An arginine in a loop of the target, a Mut7-C RNAse domain-containing protein from a Candidatus Bathyarchaeota archaeon, meets a cluster of acidic side chains on the starting antibody Fv. All structures and binding outcomes here are computed, not measured.

Target sequence: MGDPSFILDGMLGSLARWLRIAGYDSIYYRGLDDNLLLVEIMSFSRIMLTRDRELFQRSQKLGLRSMYLESEEVKVQLSHLKTELGVELSATNSRCPRCNGSLRKTPKADVQDLVPAESFNAFDEFWVCGTCSRAYWKGSHWEKIRETLDST

Starting Fv, numbered sequentially along each chain: VH: QVQLQESGPGLVKPSETLSLTCTVSGGSTSINDSDWGWIRQPPGKGLEWIGSILQFGMTEYNPSLKSRVTISVDTSKNQFSLKMNSMTAADTAVYYCAREPEGDVTAEGPSGSDPIDYWGQGTLVTVSS VL: QSALTQPPSVSGAPGQRVAISCTGSSASLSGGFDVHWYQQLPRTAPKLLIYGENQNSSGVPDRFSGSQSGTSASLVITGLQPEDEADYFCQSWDPGLNADVFGTGTKVTVL

Here is the predicted structure of the unmutated complex.
Amino acid sequence: MGDPSFILDGMLGSLARWLRIAGYDSIYYRGLDDNLLLVEIMSFSRIMLTRDRELFQRSQKLGLRSMYLESEEVKVQLSHLKTELGVELSATNSRCPRCNGSLRKTPKADVQDLVPAESFNAFDEFWVCGTCSRAYWKGSHWEKIRETLDST
Amino acid sequence: QVQLQESGPGLVKPSETLSLTCTVSGGSTSINDSDWGWIRQPPGKGLEWIGSILQFGMTEYNPSLKSRVTISVDTSKNQFSLKMNSMTAADTAVYYCAREPEGDVTAEGPSGSDPIDYWGQGTLVTVSS
Amino acid sequence: QSALTQPPSVSGAPGQRVAISCTGSSASLSGGFDVHWYQQLPRTAPKLLIYGENQNSSGVPDRFSGSQSGTSASLVITGLQPEDEADYFCQSWDPGLNADVFGTGTKVTVL
């Protein structure tokens, strides 16, 4: 069985980005019609994550895969997902946290104009999003990200 | 409701560094749970994005400014900051801090930019001898 | 720096319709990135008006609407009112510039 993919309601944007960093295809669904949301879940076999109890109850009645998240705190939300769904939360094979696009390891020479000069000079490995062209590297912020995921 | 308040000097000498702080208050969650940005507007002119800091501490800077700009977060004070080196008269502007909530409105399309749903009141920074 | 071009001004009488175009570079709007619109009343900070191409922000009346096609986006104001006199800016991500960009701005004048 492949890795799960998620759809998150408008109160869970922060969680969506953490899941993308952890390598999960995660879309953040803001303020849209419940019918469009249900179509998306069924069409792409996504697990719905929500803090809306009424929406959760509706999805359960329809037999859809969903999970209600009581806490507003992202670390608690991540721990809850790990416990309930058995997902691995590690910062490997990340997706773009901005747009959910696939990241492609990119030769250093090709990113010189995409990254700050200090980062370009200090690091040798870079990834570029194939959708939005943002560049990423494993700096000090990456160590904090990894520690947060490991502590869940 | 979330409230954003810029603070810092209104006058900066040429070649010196601008340092601004934005204090976040109100009904927001942790400052680490959202994206934050800095935008400026020269008097009588349009808006220019300076840079953003994402909830993970990742930074994005306008390429025209990125050699001079640093954005950081202080979670213990619920604040984020802008430093801009080597100020010139062309940097005279109203500086706004901003909240950028994540928002994908479709499953297929890239959102690209987050909308800016809360703006600070703005602070005029004049660069003058 | 801006890769999004808007007309410098548009005008209309009360009750009329005005449209503000936002035309992008080959990379920004043609890549399908959402456009957001802001209203800036005189001597105030900008305010989010339209996000995600066509979604009205909270409290924004239905006479404001947005659309996007190809390399262009449009903000339409119907039933123009005196309080709509303001500057209007579009915004989008430009992957070619690797930057978040605002349009050049449009002043709406109510005659």

That arginine is Arg98. Residues marked heavy-chain or light-chain belong to the antibody, and all others to the target. Each mutant is made from, and compared with, the parent sequence, the best design so far.

Does heavy-chain Glu100→Ser + light-chain Asn98→Glu help or harm binding? It is predicted to harm it badly, leaving no reliable pose. In the parent, heavy-chain Glu100 forms a salt bridge with target Arg98, and light-chain Asn98 rests on Leu114. Serine cannot supply that charge, a plausible cause, though the new glutamate may also contribute.

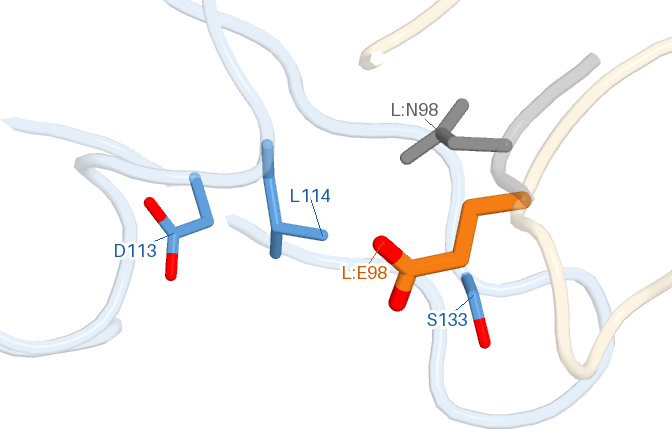
Light-chain Asn98→Glu near target Asp113, Leu114 and Ser133, with the old side chain gray, the new one orange and target residues blue. Each close-up shows one of several predicted models, with close polar atoms joined by dashes; the description keeps to bonds found in a majority of the models.

What happens to binding with heavy-chain Gly103→Ser + light-chain Gln55→Val + light-chain Trp93→Pro? It likely falls steeply, and the model cannot settle on a complex. Light-chain Trp93 hydrogen-bonds to the Cys132 backbone and lies against Arg134, roles proline cannot fill. The other replaced residues make little or no contact, so suspicion falls on losing the tryptophan.

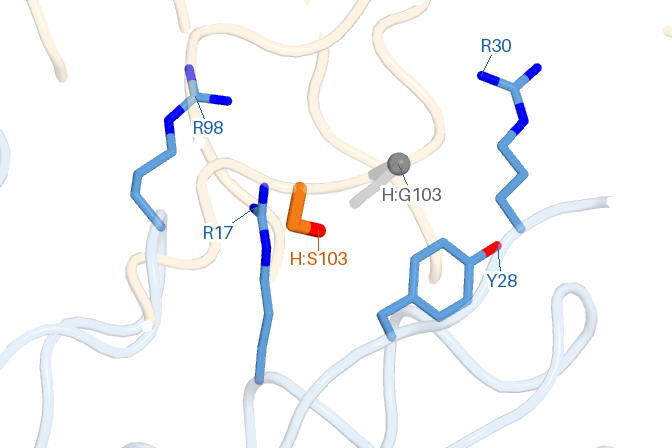
Heavy-chain Gly103→Ser, laid onto the parent's pose, near target Arg17, Tyr28, Arg30 and Arg98.

What does heavy-chain Glu102→Phe + Ala107→His do to affinity? It raises the predicted affinity. Heavy-chain Phe102 gives up the glutamate's salt bridges with Arg17 and Arg20 but lies across Gly13, Ser14, Arg17 and Tyr28. Heavy-chain His107 hydrogen-bonds to Glu40 and contacts Phe44, where alanine only grazed the surface. Either ring could help by covering more of the target. This mutant becomes the parent sequence.

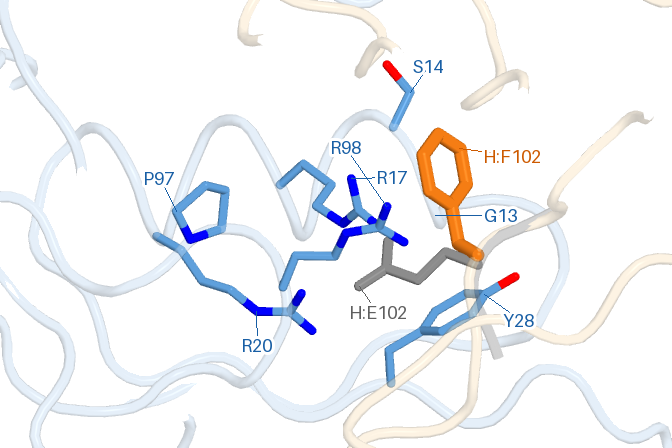
Heavy-chain Glu102→Phe among target Gly13, Ser14, Arg17, Arg20 and Tyr28.

Is binding diminished or enhanced by heavy-chain Asp35→Pro + Ser113→Asp? It is greatly diminished in the prediction, with no dependable pose. Heavy-chain Asp35 pairs with Arg17 and Arg98 in the starting design; proline removes its charge and may distort the backbone. An aspartate at heavy-chain 113, where serine only brushes Arg134, evidently does not compensate.

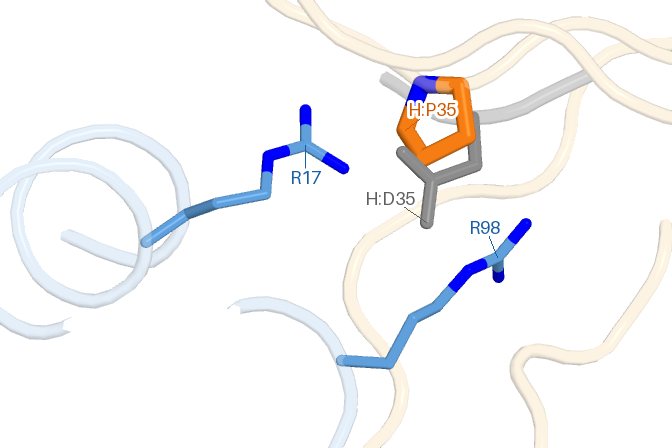
Heavy-chain Asp35→Pro beside target Arg17 and Arg98.

How does heavy-chain Pro101→Leu + heavy-chain Val105→Thr + light-chain Ser30→Gly affect affinity? Computed affinity is about unchanged, so the parent stays. Heavy-chain Leu101 contacts Arg30 as proline did, and light-chain position 30 remains off the target. Heavy-chain Thr105 loses valine's contacts with Arg20, Cys99 and the Tyr28 backbone, only skimming Tyr29. A new salt bridge from heavy-chain Asp104 to Arg20 may help offset this.

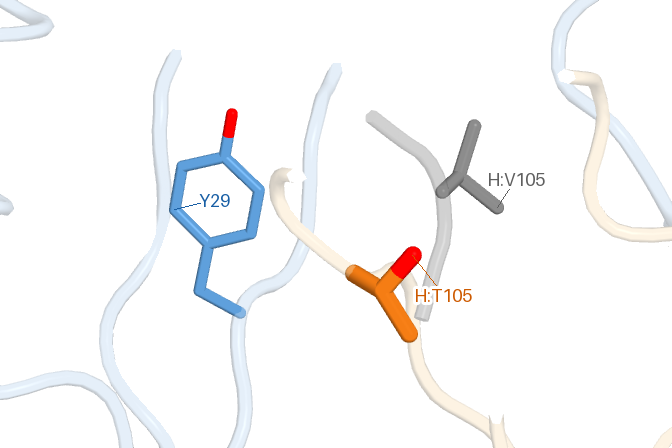
Heavy-chain Val105→Thr near target Tyr29, with the old binder laid onto the new pose.

Does heavy-chain Asp104→Gln + Val105→Thr help or harm binding? Neither, really, according to the model, and the parent is kept. Heavy-chain Gln104 retains aspartate's contacts with Tyr29 and Arg30 and adds a hydrogen bond to the Gly31 backbone. Heavy-chain Thr105 keeps the backbone pairing with Tyr28 and hydrogen-bonds to Arg20. Such bonds may gain little because they replace bonds to water.

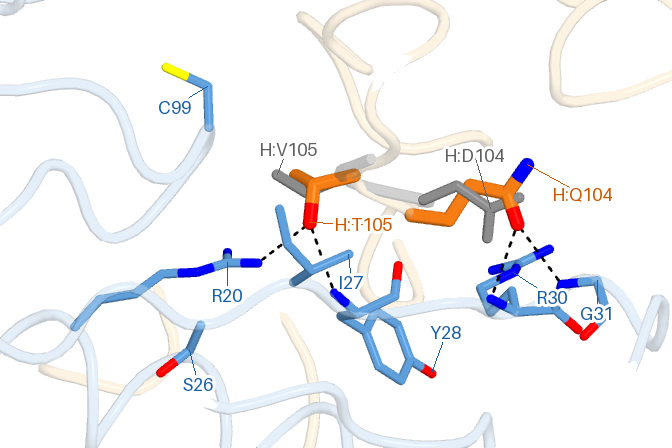
Heavy-chain Asp104→Gln + Val105→Thr near target Arg20, Tyr28, Arg30, Gly31 and Cys99.

What happens to binding with heavy-chain Met58→Phe + Pro101→Leu + Asp104→Gln? It likely goes up. Heavy-chain Phe58 keeps methionine's contacts with Tyr136, His141 and Trp142 and also reaches Ile21, Pro97 and Ile145, apparently filling this largely hydrophobic pocket better. Heavy-chain Leu101 stays on Arg30, while heavy-chain Gln104 now pairs backbone to backbone with Tyr28 and Arg30. Those two changes appeared in neutral mutants, which points to the phenylalanine without isolating it. All three enter the parent sequence.

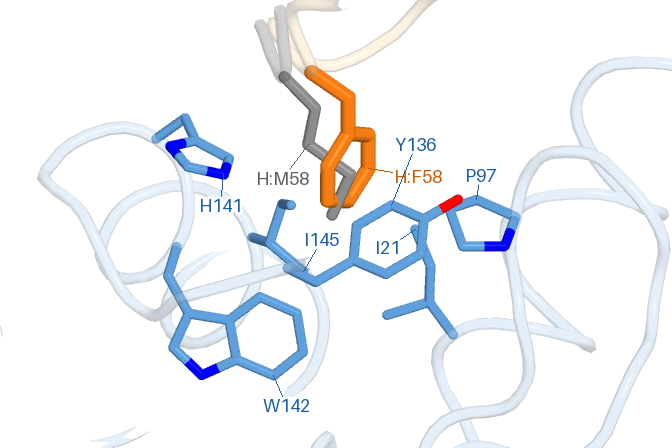
Heavy-chain Met58→Phe among target Ile21, Pro97, Tyr136, His141, Trp142 and Ile145.

Is binding diminished or enhanced by heavy-chain Leu54→Phe + Gly103→Ala + Pro110→Lys? Modelled binding is diminished. Heavy-chain Leu54 touches both Arg17 and Arg98, whereas phenylalanine touches only Arg98, and the salt bridge from heavy-chain Glu100 disappears. The larger ring may disturb this charged cluster. Heavy-chain Ala103 meets Arg30, and heavy-chain Lys110 keeps proline's contact with Thr131.

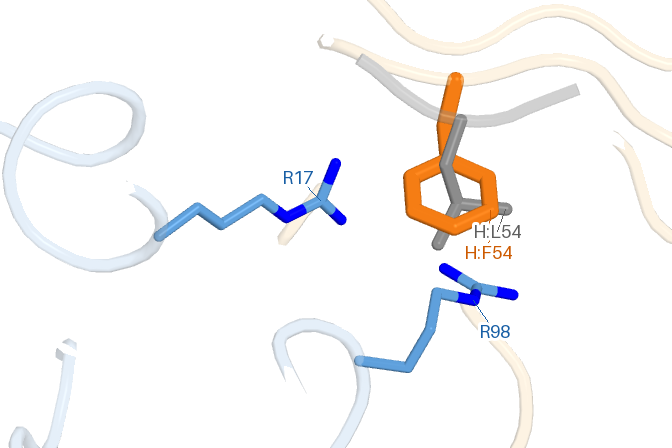
Heavy-chain Leu54→Phe beside target Arg17 and Arg98.

What does heavy-chain Phe56→Asp + heavy-chain Gly103→Ala + light-chain Pro95→Ser do to affinity? It sharply lowers the predicted affinity, and no convincing pose remains. Heavy-chain Phe56 nestles against Arg17, Trp18, Ile21 and Ile145. Aspartate would put a small, charged group on that mostly nonpolar surface. This seems the likeliest cause, since the other replaced residues hardly reach the target.

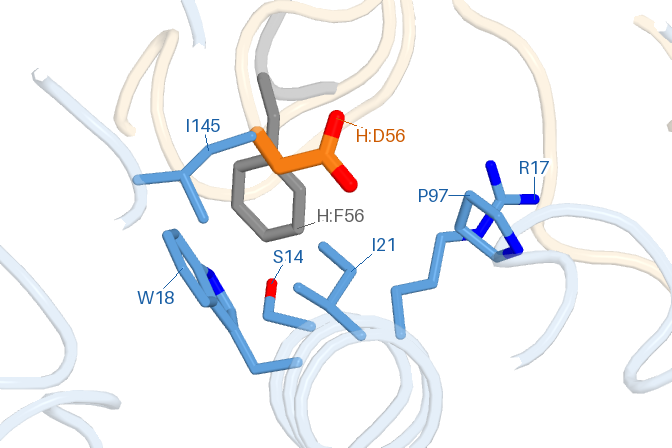
Heavy-chain Phe56→Asp near target Arg17, Trp18, Ile21 and Ile145.

Does heavy-chain His107→Ser + light-chain Gln55→Leu help or harm binding? The model says it harms. Heavy-chain Ser107 still hydrogen-bonds to Glu40 but loses the ring's packing against Glu40 and Phe44. Light-chain position 55 makes no lasting contact either way, suggesting that histidine's bulk matters beyond its hydrogen bond.

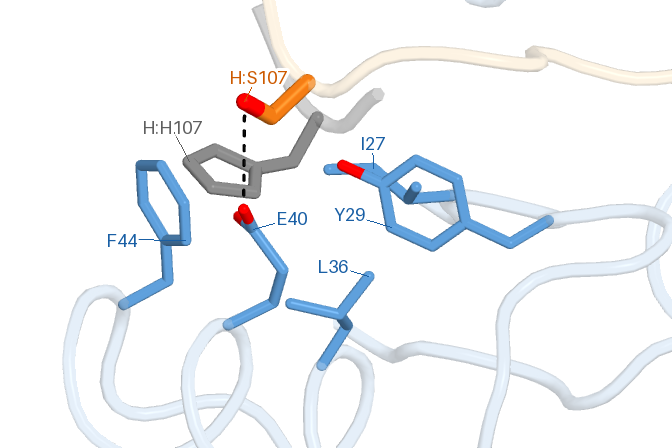
Heavy-chain His107→Ser near target Glu40 and Phe44.

What happens to binding with heavy-chain Val105→Thr + Gly109→Arg? It likely rises. Heavy-chain Thr105 trades valine's contact with Gly31 for a hydrogen bond from its backbone to Tyr29. Heavy-chain Ser111 now meets Cys99, and light-chain Phe33 meets Thr131. Yet heavy-chain Arg109 has no stable target contact, and the threonine appeared earlier in neutral mutants, so the contacts do not clearly explain the gain. Both changes join the parent sequence.

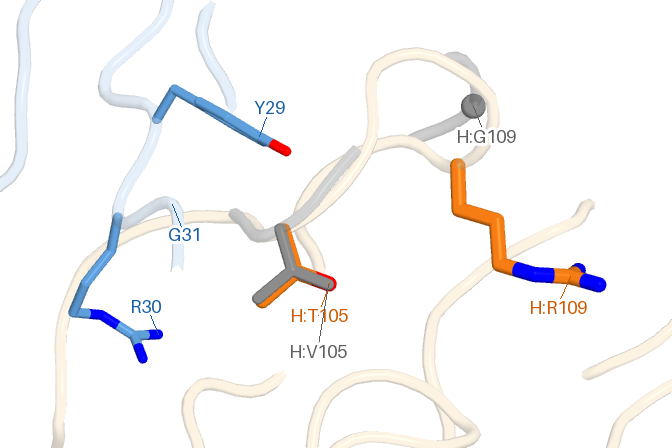
Heavy-chain Val105→Thr + Gly109→Arg, shown with target Tyr29, Arg30 and Gly31.

What does heavy-chain Asp33→Met + Gly103→Gln + Gln104→Asn do to affinity? It lowers the computed affinity. Heavy-chain Asn104 contacts Tyr29 and Arg30 but loses glutamine's hold on Ile27 and its backbone pairing with Tyr28 and Arg30. Heavy-chain positions 33 and 103 remain marginal contacts, so the loop may simply sit less well along the target's strand.

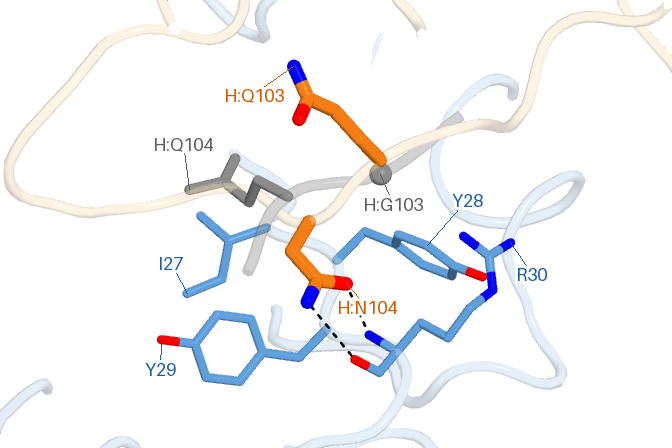
Heavy-chain Gly103→Gln + Gln104→Asn beside target Ile27, Tyr28, Tyr29 and Arg30.

Is binding diminished or enhanced by heavy-chain Leu54→Arg + Gly57→Pro + Gly112→Ser? It is predicted to be much diminished. Heavy-chain Arg54 loses leucine's contact with Arg17 and brings positive charge close to Arg98, probably causing repulsion. Heavy-chain Pro57 engages His141 and Ile145, but neighboring heavy-chain Phe58 loses Tyr136, His141 and Trp142. An added hydrogen bond from heavy-chain Ser112 to Arg134 does not rescue the mutant.

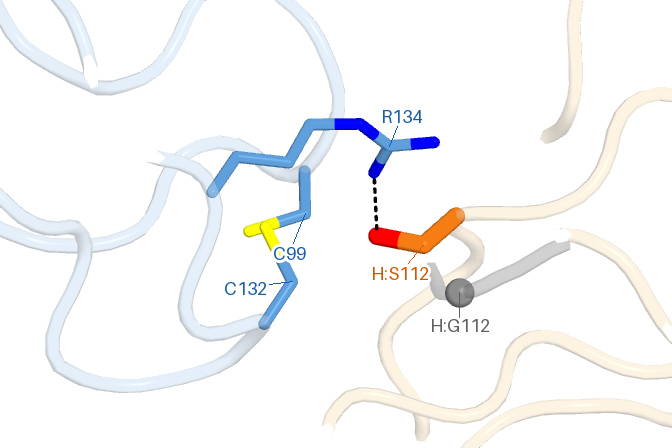
Heavy-chain Gly112→Ser near target Cys99, Cys132 and Arg134.

How does heavy-chain Leu54→Pro + Thr106→Asp affect affinity? Predicted affinity drops a long way. Heavy-chain Pro54 scarcely reaches Arg17 and Arg98, and heavy-chain Phe58 slips off Ile21, Pro97 and Ile145 toward Trp137, suggesting that proline reshapes this loop. Heavy-chain Asp106 also loses threonine's faint contact with Tyr29.

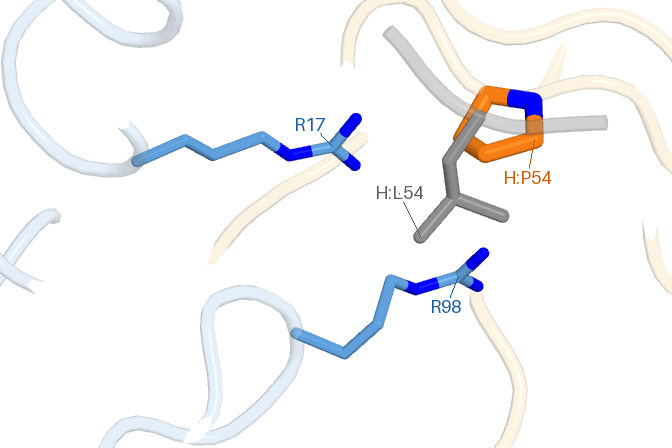
Heavy-chain Leu54→Pro beside target Arg17 and Arg98.

The best design overall carries heavy-chain Met58→Phe + Pro101→Leu + Glu102→Phe + Asp104→Gln + Val105→Thr + Ala107→His + Gly109→Arg, with the light chain unchanged. It is predicted to bind far better than the start, through a confidently modelled interface.

Final sequence: VH: QVQLQESGPGLVKPSETLSLTCTVSGGSTSINDSDWGWIRQPPGKGLEWIGSILQFGFTEYNPSLKSRVTISVDTSKNQFSLKMNSMTAADTAVYYCARELFGQTTHERPSGSDPIDYWGQGTLVTVSS VL: QSALTQPPSVSGAPGQRVAISCTGSSASLSGGFDVHWYQQLPRTAPKLLIYGENQNSSGVPDRFSGSQSGTSASLVITGLQPEDEADYFCQSWDPGLNADVFGTGTKVTVL

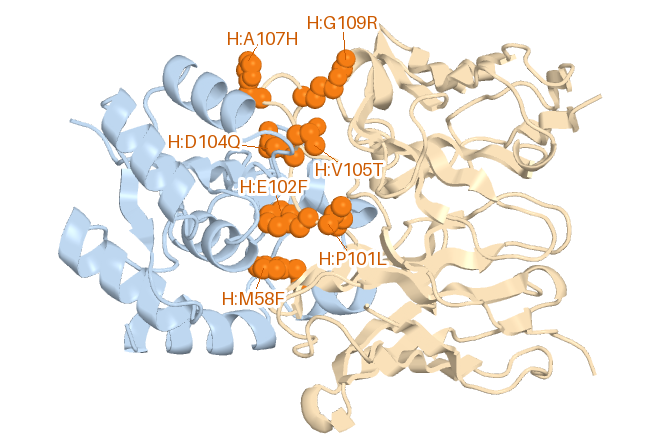
The final complex, with the target pale blue, the binder pale orange and side chains that differ from the start as orange spheres.

For this target, the predictions favor acidic side chains at heavy-chain 35, 60, 100 and 114, facing Arg17, Arg98 and Arg134, with leucine at heavy-chain 54 against Arg17 and Arg98. They favor phenylalanines at heavy-chain 56 and 58 for the hydrophobic surface around Ile21 and Ile145, and at heavy-chain 102 against Arg17 and Tyr28. Heavy-chain Gln104 lies along the Tyr28 strand, heavy-chain His107 covers Glu40 and Phe44, and light-chain Trp93 holds Cys132 and Arg134.

Because changes were always combined, the cautions are inferences. Avoid positive charge near target Arg98, charge in the hydrophobic patch, proline at heavy-chain 35 or 54 or light-chain 93, and shrinking the contacting rings. Keep heavy-chain Gly103 too, since every mutant replacing it fares worse in the predictions.